User: The target is a bacterial lipocalin-like domain-containing protein: MKKKMLAATLLMGLLAACGGNSASIVGSWVEPVPGLEGQVQGIKMEEGGVASSVNMATLVYESWKQEGTKLILTGKSIGNGQTIEFVDTMDIKRLTADSLVLDNQGMEIRYAKQK

The starting nanobody, numbered sequentially rather than by an antibody scheme, is: EVQLVESGGGLVQPGGSLRLSCVGSGRVFAGQIVGWYRQAPGQEPEFLARIFYRGRKDYADSVKGRFTISRDLAKSTVYLQMDYLKPEDTAVYYCNAEDYFGEDEAWGQGTQVTVSS

Structure prediction before any mutation:
Amino acid sequence: MKKKMLAATLLMGLLAACGGNSASIVGSWVEPVPGLEGQVQGIKMEEGGVASSVNMATLVYESWKQEGTKLILTGKSIGNGQTIEFVDTMDIKRLTADSLVLDNQGMEIRYAKQK
Amino acid sequence: EVQLVESGGGLVQPGGSLRLSCVGSGRVFAGQIVGWYRQAPGQEPEFLARIFYRGRKDYADSVKGRFTISRDLAKSTVYLQMDYLKPEDTAVYYCNAEDYFGEDEAWGQGTQVTVSS
């Protein structure tokens, strides 16, 4: 039943067995800022669903939720006197210990985990 | 220095479509947010849409469902596709680019859109 599926536990992915098949999305995920050498930007995702932005003043993440292969991000877009609240759903194309690739409506965004 | 040039404005009948282009020089769209605004005579500028370099798009409620912003990074061009145009869409349309730090900002010269029967 349901317990049997939980006992099979993603084949040991969730919490414990890191030989497990899943990586956590928790962490700071960054990409280079094009045209600005040495600068990065991105998303920090914390346990419990809190999100925040790395090195961005105009796109401010506030919360995250992972549902299967979907990442749901909420936050505010701020600029030119306009604040717009958003809820974005992205496809998780790749998630490893060091790499997060998201698909935003056909555009891939490749992040590395910041240490 | 960032330079922006709008094009694609013109006269169109109600219900028609236009596609505006905003072409940037140099490295204008790397790490920047590009937006479209419009201003009719005697009115305050109105935000319409913006696109972040990684593809996030924002729209004002007044144009959702009718206007679509898009980008071709290889051509350093941002587009505004405008469908189902109405006389109240008549205005000068401007593109704008600003960095993610909210500091540097560039504006184009504007392109006139006139929707008239």
């Amino acid at each position: 039943m349901k317990k049997k599926m939980l006992a099979a536990t993603l084949l040991m992915g969730l919490l414990a067995a890191c030989g497990g098949n899943s990586a956590s999305i928790v962490g700071s995920w960054v990409e280079p800022v094009p045209g600005l050498e040495g600068q990065v930007q991105g998303i920090k995702m914390e346990e419990g669903g809190v999100a925040s932005s790395v090195n961005m003043a105009t796109l401010v993440y506030e919360s995250w939720k992972q549902e299967g292969t979907k990442l749901i991000l909420t936050g505010k877009s701020i600029g030119n006197g306009q604040t717009i609240e958003f809820v974005d759903t992205m496809d998780i194309k790749r998630l490893t210990a060091d790499s997060l690739v998201l698909d935003n409506q056909g555009m891939e965004i490749r992040y590395a985990k910041q240490k | 220095e960032v330079q922006l040039v709008e094009s694609g404005g013109g006269l169109v009948q109600p219900g028609g479509s236009l596609r505006l282009s905003c072409v940037g020089s140099g490295r204008v769209f790397a790490g920047q947010i590009v937006g479209w605004y419009r201003q009719a005579p005697g009115q305050e500028p109105e935000f319409l849409a913006r696109i972040f370099y990684r593809g996030r798009k924002d729209y004002a409620d007044s144009v959702k469902g009718r206007f679509t912003i898009s980008r071709d990074l290889a051509k350093s061009t941002v587009y505004l596709q405008m469908d189902y145009l109405k006389p109240e869409d008549t205005a000068v349309y401007y593109c704008n680019a600003e960095d993610y730090f909210g500091e540097d900002e560039a504006w184009g010269q504007g392109t006139q859109v006139t929707v008239s029967s």

Advisor: All structures and effects described here are computed predictions, with no binding measurements behind them.

User: What does R54H do?

Advisor: Predicted binding is essentially unchanged, so the starting design stays. In CDR2, Arg54 forms a salt bridge with target Glu31 and rests against target Ile109. Histidine keeps both partners, with a hydrogen bond replacing the salt bridge.

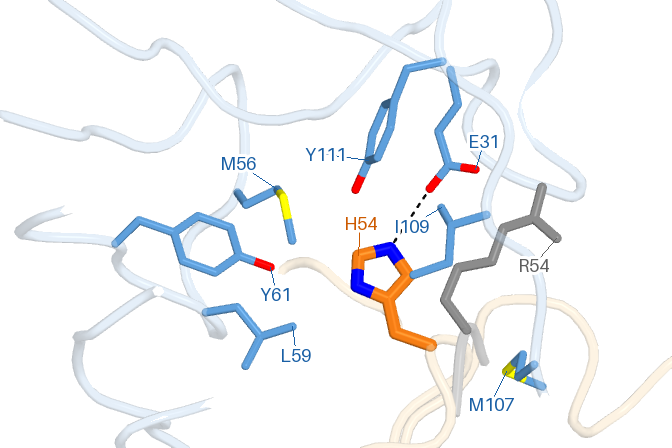
R54H near target Glu31 and Ile109, with the old side chain gray, the new one orange and target residues blue. Here and below, any dashes link polar atoms that lie close in one sampled model; the text counts only contacts that most of the models share.

User: How about R56L+D58L?

Advisor: Computed binding goes up, making this the best design so far. In CDR2, Leu56 gives up arginine's salt bridge to target Asp88 but still touches that residue and Phe86. Leu58 loses aspartate's hydrogen bond to target Ser77 and lies against target Phe86 as well as Ile84. Covering this hydrophobic patch probably outweighs the lost polar bonds, though neither leucine is tested alone.

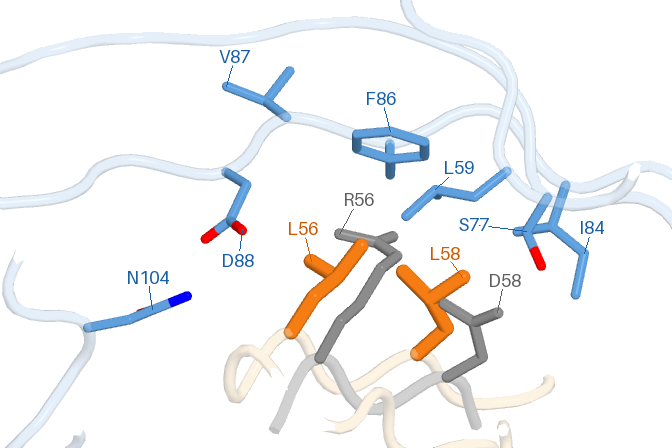
R56L+D58L beside target Ile84, Phe86 and Asp88.

User: And L58Y?

Advisor: It ranks far worse. Leu58 sits against target Ile84 and Phe86, whereas the tyrosine mutant has no reliable placement on the target. A large, rigid ring may fit this spot poorly.

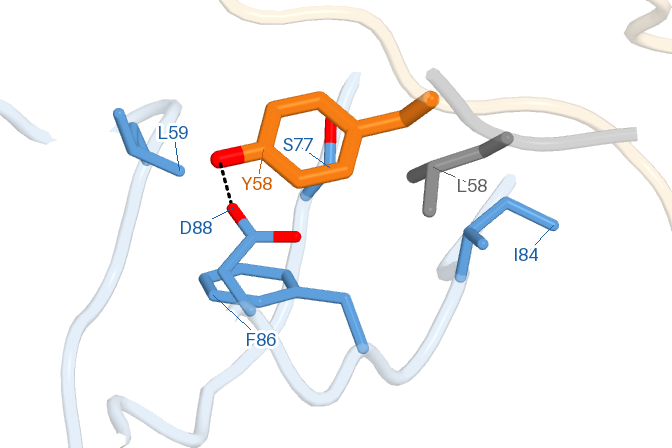
L58Y beside target Ile84 and Phe86.

User: What happens with R50A+L56V?

Advisor: Predicted binding is sharply reduced, and no convincing complex emerges. Alanine cannot reproduce the hydrogen bonds from Arg50, in CDR2, to target Ser77 and the Gly79 backbone. Valine also has less reach than leucine toward target Phe86, so either change could be responsible.

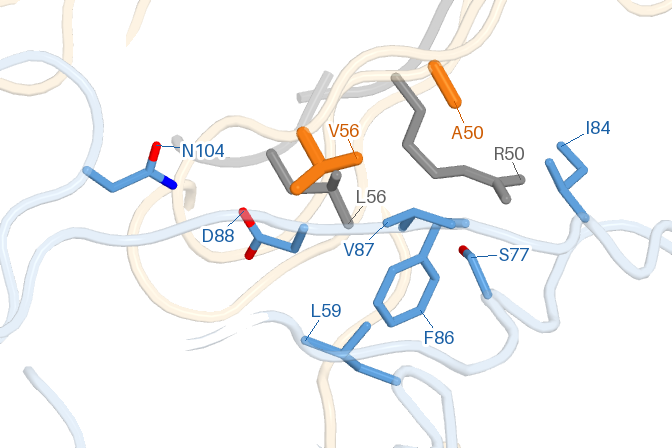
R50A+L56V near target Ser77, Phe86 and Asp88.

User: What about F52R+Y53L+L56N+L58T?

Advisor: This is expected to hurt greatly, and the binding arrangement becomes uncertain. Phe52 normally meets target Leu59 and Ser77, the leucines cover target Phe86, and Tyr53 only grazes the surface. Making this CDR2 face so polar plausibly spoils its hydrophobic fit.

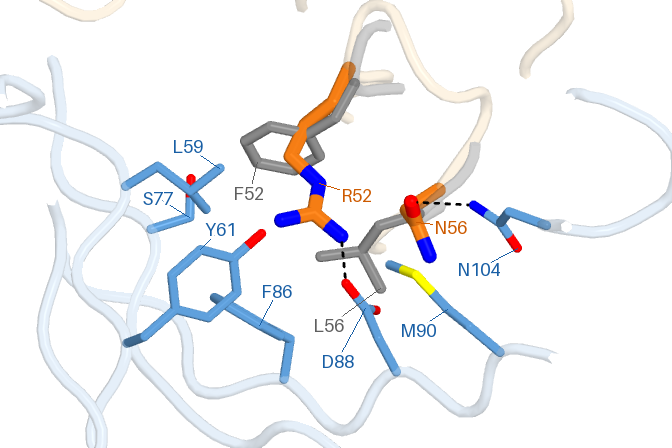
F52R and L56N near target Leu59, Ser77 and Phe86.

User: How does F52W+Y53V+D99L+Y100E fare?

Advisor: Computed binding drops steeply, leaving no dependable structure. Besides resizing two CDR2 residues, the mutant alters the CDR3 stretch that bonds to target Ala57 and Thr58. Glutamate would put a charge where Tyr100 meets target Met56 and Leu59, a possible cause that cannot be separated from the others.

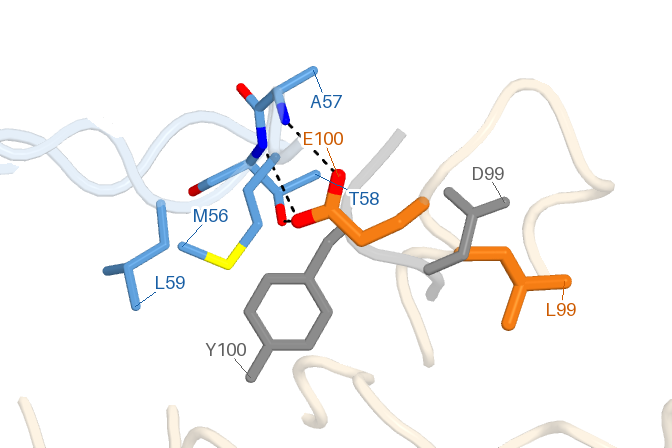
D99L and Y100E near target Met56, Ala57, Thr58 and Leu59.

User: And Y100I alone?

Advisor: It is predicted to impair binding. Ile100 keeps the backbone hydrogen bonds to target Ala57 and Thr58 and still touches Met56, but exchanges target Leu59 for Val33. Binder Asp99 also loses its backbone bond to target Thr58. The tyrosine ring seems to fill this site better.

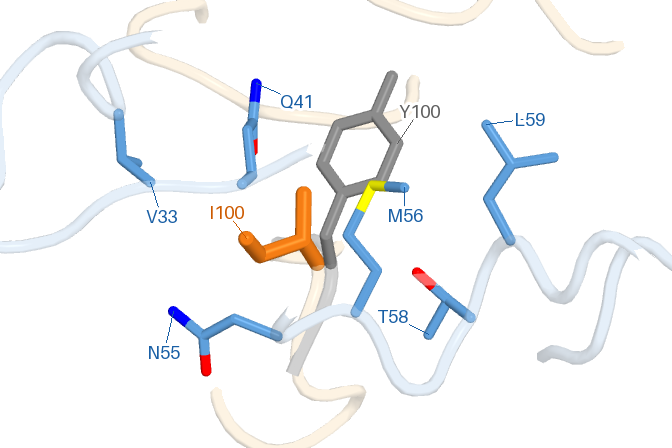
Y100I among target Val33, Met56 and Leu59.

User: What does N96F do?

Advisor: Predicted binding is reduced. Asn96, at the base of CDR3, hydrogen-bonds to target Asn80. Phenylalanine cannot make that bond and hardly reaches the residue, suggesting that a polar partner suits this spot.

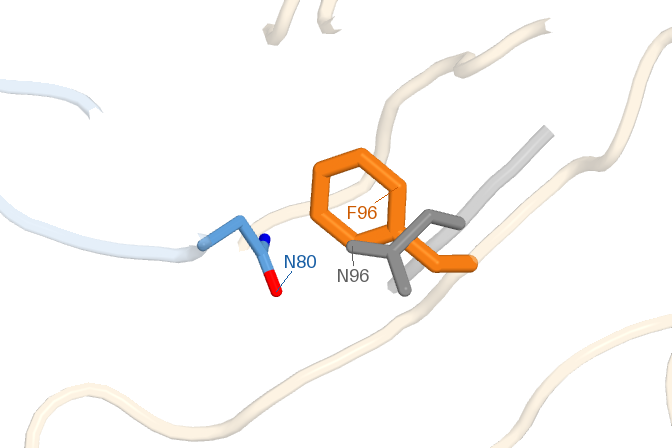
N96F beside target Asn80.

User: How about Y53W+F101L?

Advisor: The pair ranks worse. Trp53 engages more than tyrosine did, hydrogen-bonding to target Glu31 and touching Pro34. In CDR3, however, Phe101 covers target Val33, Leu36 and Asn55, while leucine retains only Asn55. Binder Tyr100 also leaves target Leu59 for other partners. These losses may outweigh the gains.

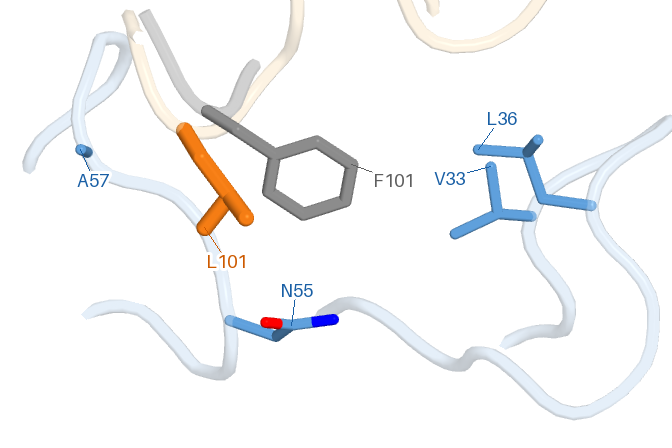
F101L near target Val33, Leu36 and Asn55.

User: And F101T?

Advisor: Computed binding falls a long way, with no trustworthy docking. Small, polar threonine is probably a poor substitute for the ring against target Val33 and Leu36.

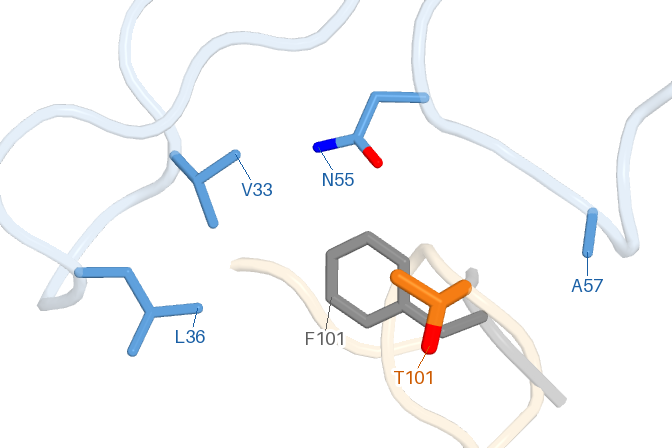
F101T near target Val33, Leu36 and Asn55.

User: What does R54H do with Leu56 and Leu58 present?

Advisor: Here it is predicted to improve binding, and it is carried forward. Histidine again trades the salt bridge with target Glu31 for a hydrogen bond, but now also presses against that residue, keeping the contacts with target Asn104 and Ile109. Binder Tyr53 settles onto target Met107. The leucines may seat CDR2 differently, letting a previously neutral change help.

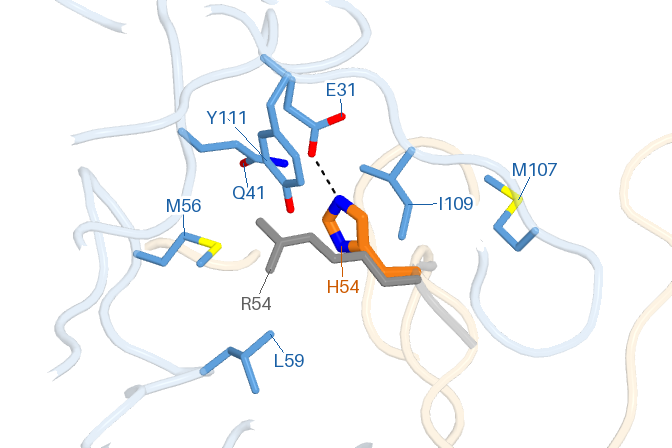
R54H near target Glu31, Met107 and Ile109.

User: What about F101I+G102T?

Advisor: This is expected to hurt. Ile101 keeps target Val33 and Asn55 but loses Leu36. Gly102 skims target Ala57 and Thr58, whereas threonine finds no lasting partner. Contacts also shift elsewhere, with binder Phe47 leaving target Gln82. The loop may need glycine's flexibility.

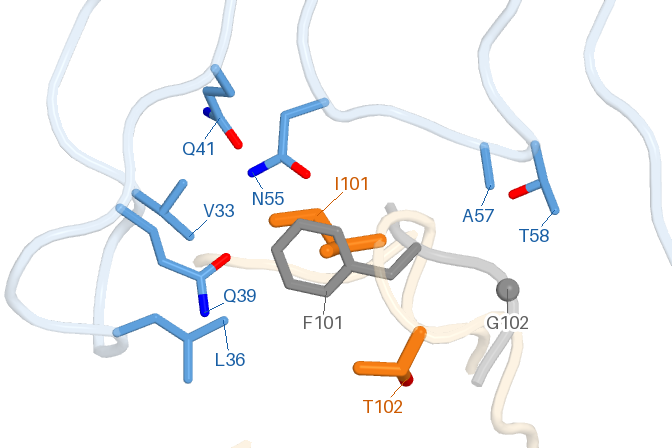
F101I+G102T near target Val33, Leu36, Asn55 and Ala57.

User: And D99T+F101I?

Advisor: Predicted binding is improved, and this becomes the best design so far. Thr99 preserves the backbone bond to target Thr58, while Ile101 keeps only target Asn55 among phenylalanine's partners. The benefit may arise elsewhere: binder Glu98 meets target Thr58, Tyr100 reaches target Gln41, and Arg50 bonds to the backbone of target Ser77. Whether a mutant carrying isoleucine helps evidently depends on the accompanying change.

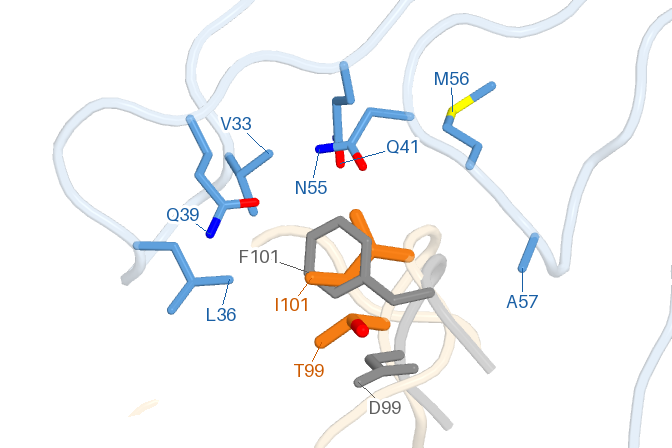
D99T+F101I near target Val33, Asn55 and Ala57.

User: How does R50L+Y53F+G55S+E98D fare?

Advisor: It ranks much worse and cannot be placed with confidence. Leucine cannot make Arg50's hydrogen bonds to target Ser77 and Gly79, which is a likely cost. The other changes, beside target Met107, Asn104 and Thr58 respectively, could contribute too.

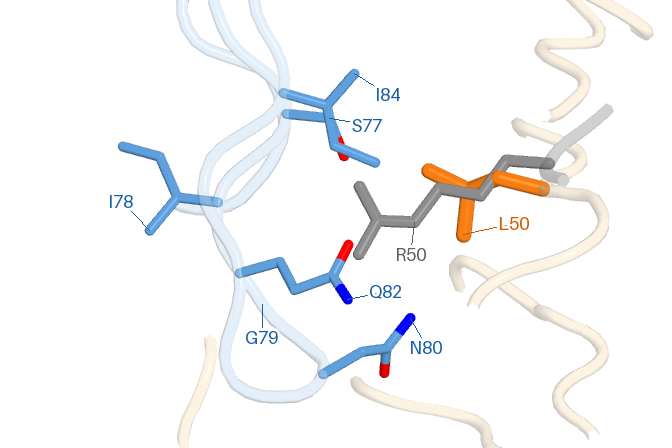
R50L near target Ser77, Gly79 and Gln82.

User: What happens with E98P+T99R?

Advisor: Computed binding goes down, and the nanobody sits differently. Position 98 moves from target Thr58 to Met56, while Arg99 keeps the bond to target Thr58 and adds backbone pairing with Ala57. These contacts do not explain the decline, though proline may distort CDR3.

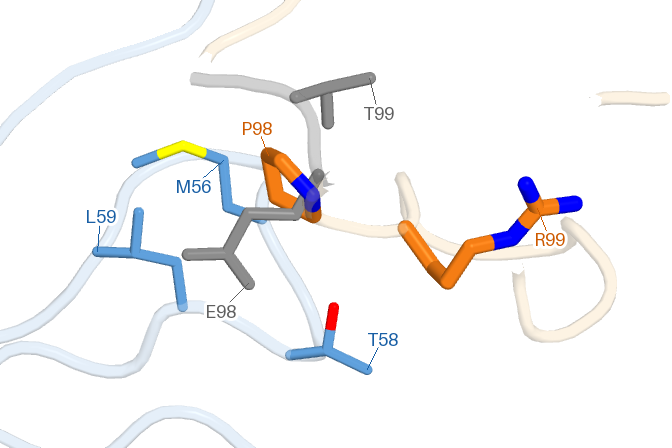
E98P+T99R near target Met56 and Thr58, with the old binder laid onto the new pose.

User: And L56Q+E105L?

Advisor: It is predicted to impair binding severely, with no clear bound arrangement. Leu56 lies against target Phe86 and Asp88, and Glu105 in CDR3 hydrogen-bonds to target Asn80. Both changes plausibly mismatch their surroundings, putting an amide by a ring and a hydrocarbon by an amide.

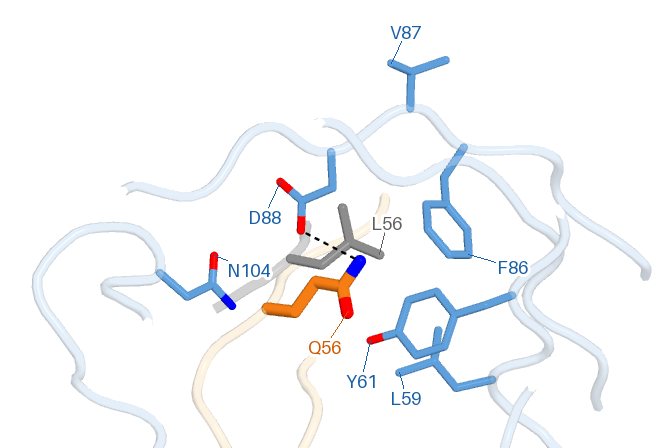
L56Q beside target Phe86 and Asp88.

User: What about A30I+Y53W+L58F+E105D?

Advisor: Predicted binding is greatly reduced. Ile30 in CDR1 still only brushes target Pro34, Trp53 keeps target Met107, and Phe58 adds target Ser77 to leucine's contacts. But Asp105 loses target Asn80, and binder Glu98 and Thr99 release target Thr58. As with tyrosine, a ring at 58 may be too bulky, although it is not isolated here.

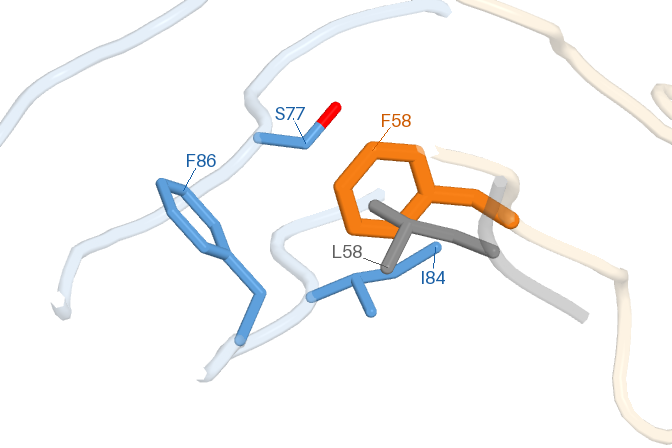
L58F beside target Ser77, Ile84 and Phe86.

User: How about G31R+R50G+G55H+Y100D?

Advisor: This ranks far worse and yields no credible complex. Large side chains replace glycines lying near target Pro34 and Asn104. The mutant also removes Arg50's hydrogen-bonding group and Tyr100's ring, which covers target Gln41, Met56 and Leu59. No single change can be blamed.

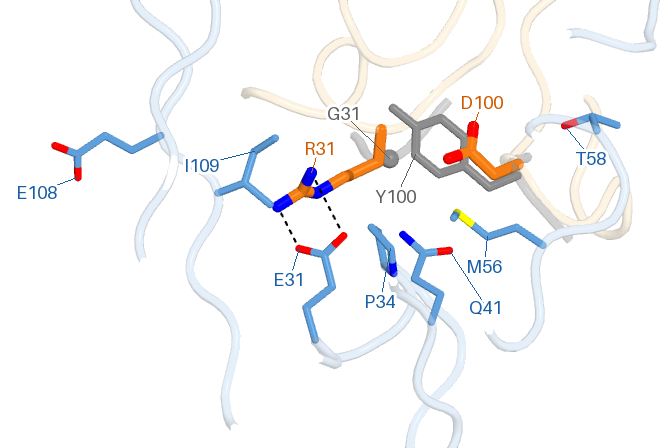
G31R and Y100D near target Pro34, Gln41 and Met56.

User: And A30S+T99S+E103G+E105D?

Advisor: Computed binding goes up, and these changes are kept. Ser30 still skims target Pro34, Ser99 retains the backbone bond to target Thr58, and Gly103 gives up a faint contact with target Leu36. Asp105 holds the hydrogen bond to target Asn80 this time, and binder Arg50 gains one to the backbone of target Gln82. Such modest differences do not reveal which change helps.

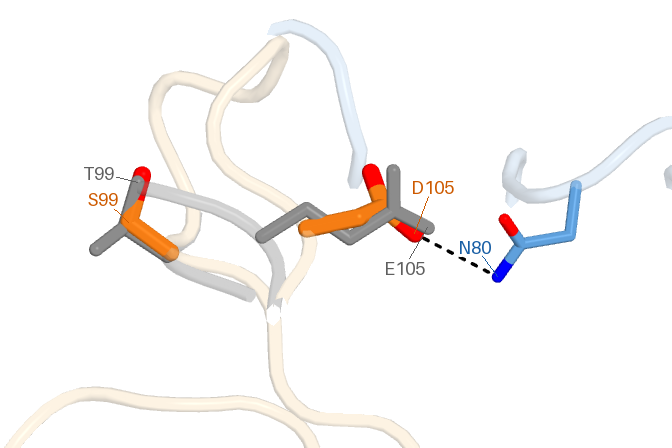
T99S and E105D, with target Asn80.

User: Which design is best overall?

Advisor: The one carrying A30S+R54H+R56L+D58L+D99S+F101I+E103G+E105D, which ranks far better than the start and has a confidently predicted interface: EVQLVESGGGLVQPGGSLRLSCVGSGRVFSGQIVGWYRQAPGQEPEFLARIFYHGLKLYADSVKGRFTISRDLAKSTVYLQMDYLKPEDTAVYYCNAESYIGGDDAWGQGTQVTVSS

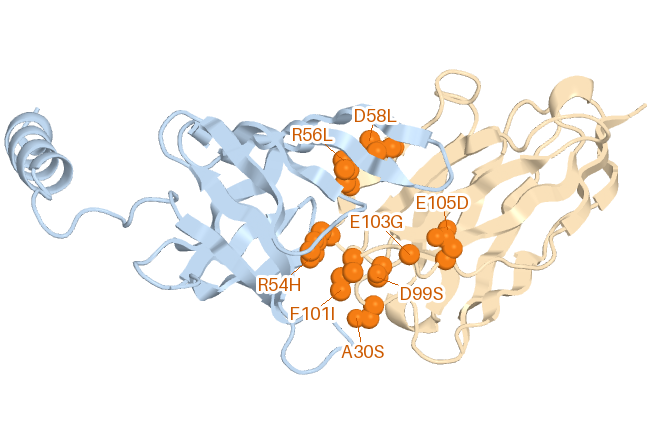
The final complex, with the target pale blue, the binder pale orange and side chains that differ from the start as orange spheres.

User: What does this target want from a binder?

Advisor: In CDR2, the predictions favor leucines at 56 and 58 over the target's Ile84 and Phe86 patch, Phe52 against target Leu59 and, once the leucines are present, His54 beside target Glu31. They also favor keeping Arg50 to hydrogen-bond with target Ser77, Gly79 and Gln82. Every mutant replacing it ranks far worse, though each carries other changes.

In CDR3, they favor backbone bonds to target Ala57 and Thr58, with a small polar residue at 99, tyrosine at 100 and a hydrophobic residue such as phenylalanine or isoleucine at 101. Target Asn80 is best served by polar partners, here binder Asn96, Asp105 and framework Tyr37.

The predictions argue against rings at 58 or 96, isoleucine at 100 and threonine at 101. Less directly, they discourage proline at 98 and combinations that make the hydrophobic face of CDR2 polar.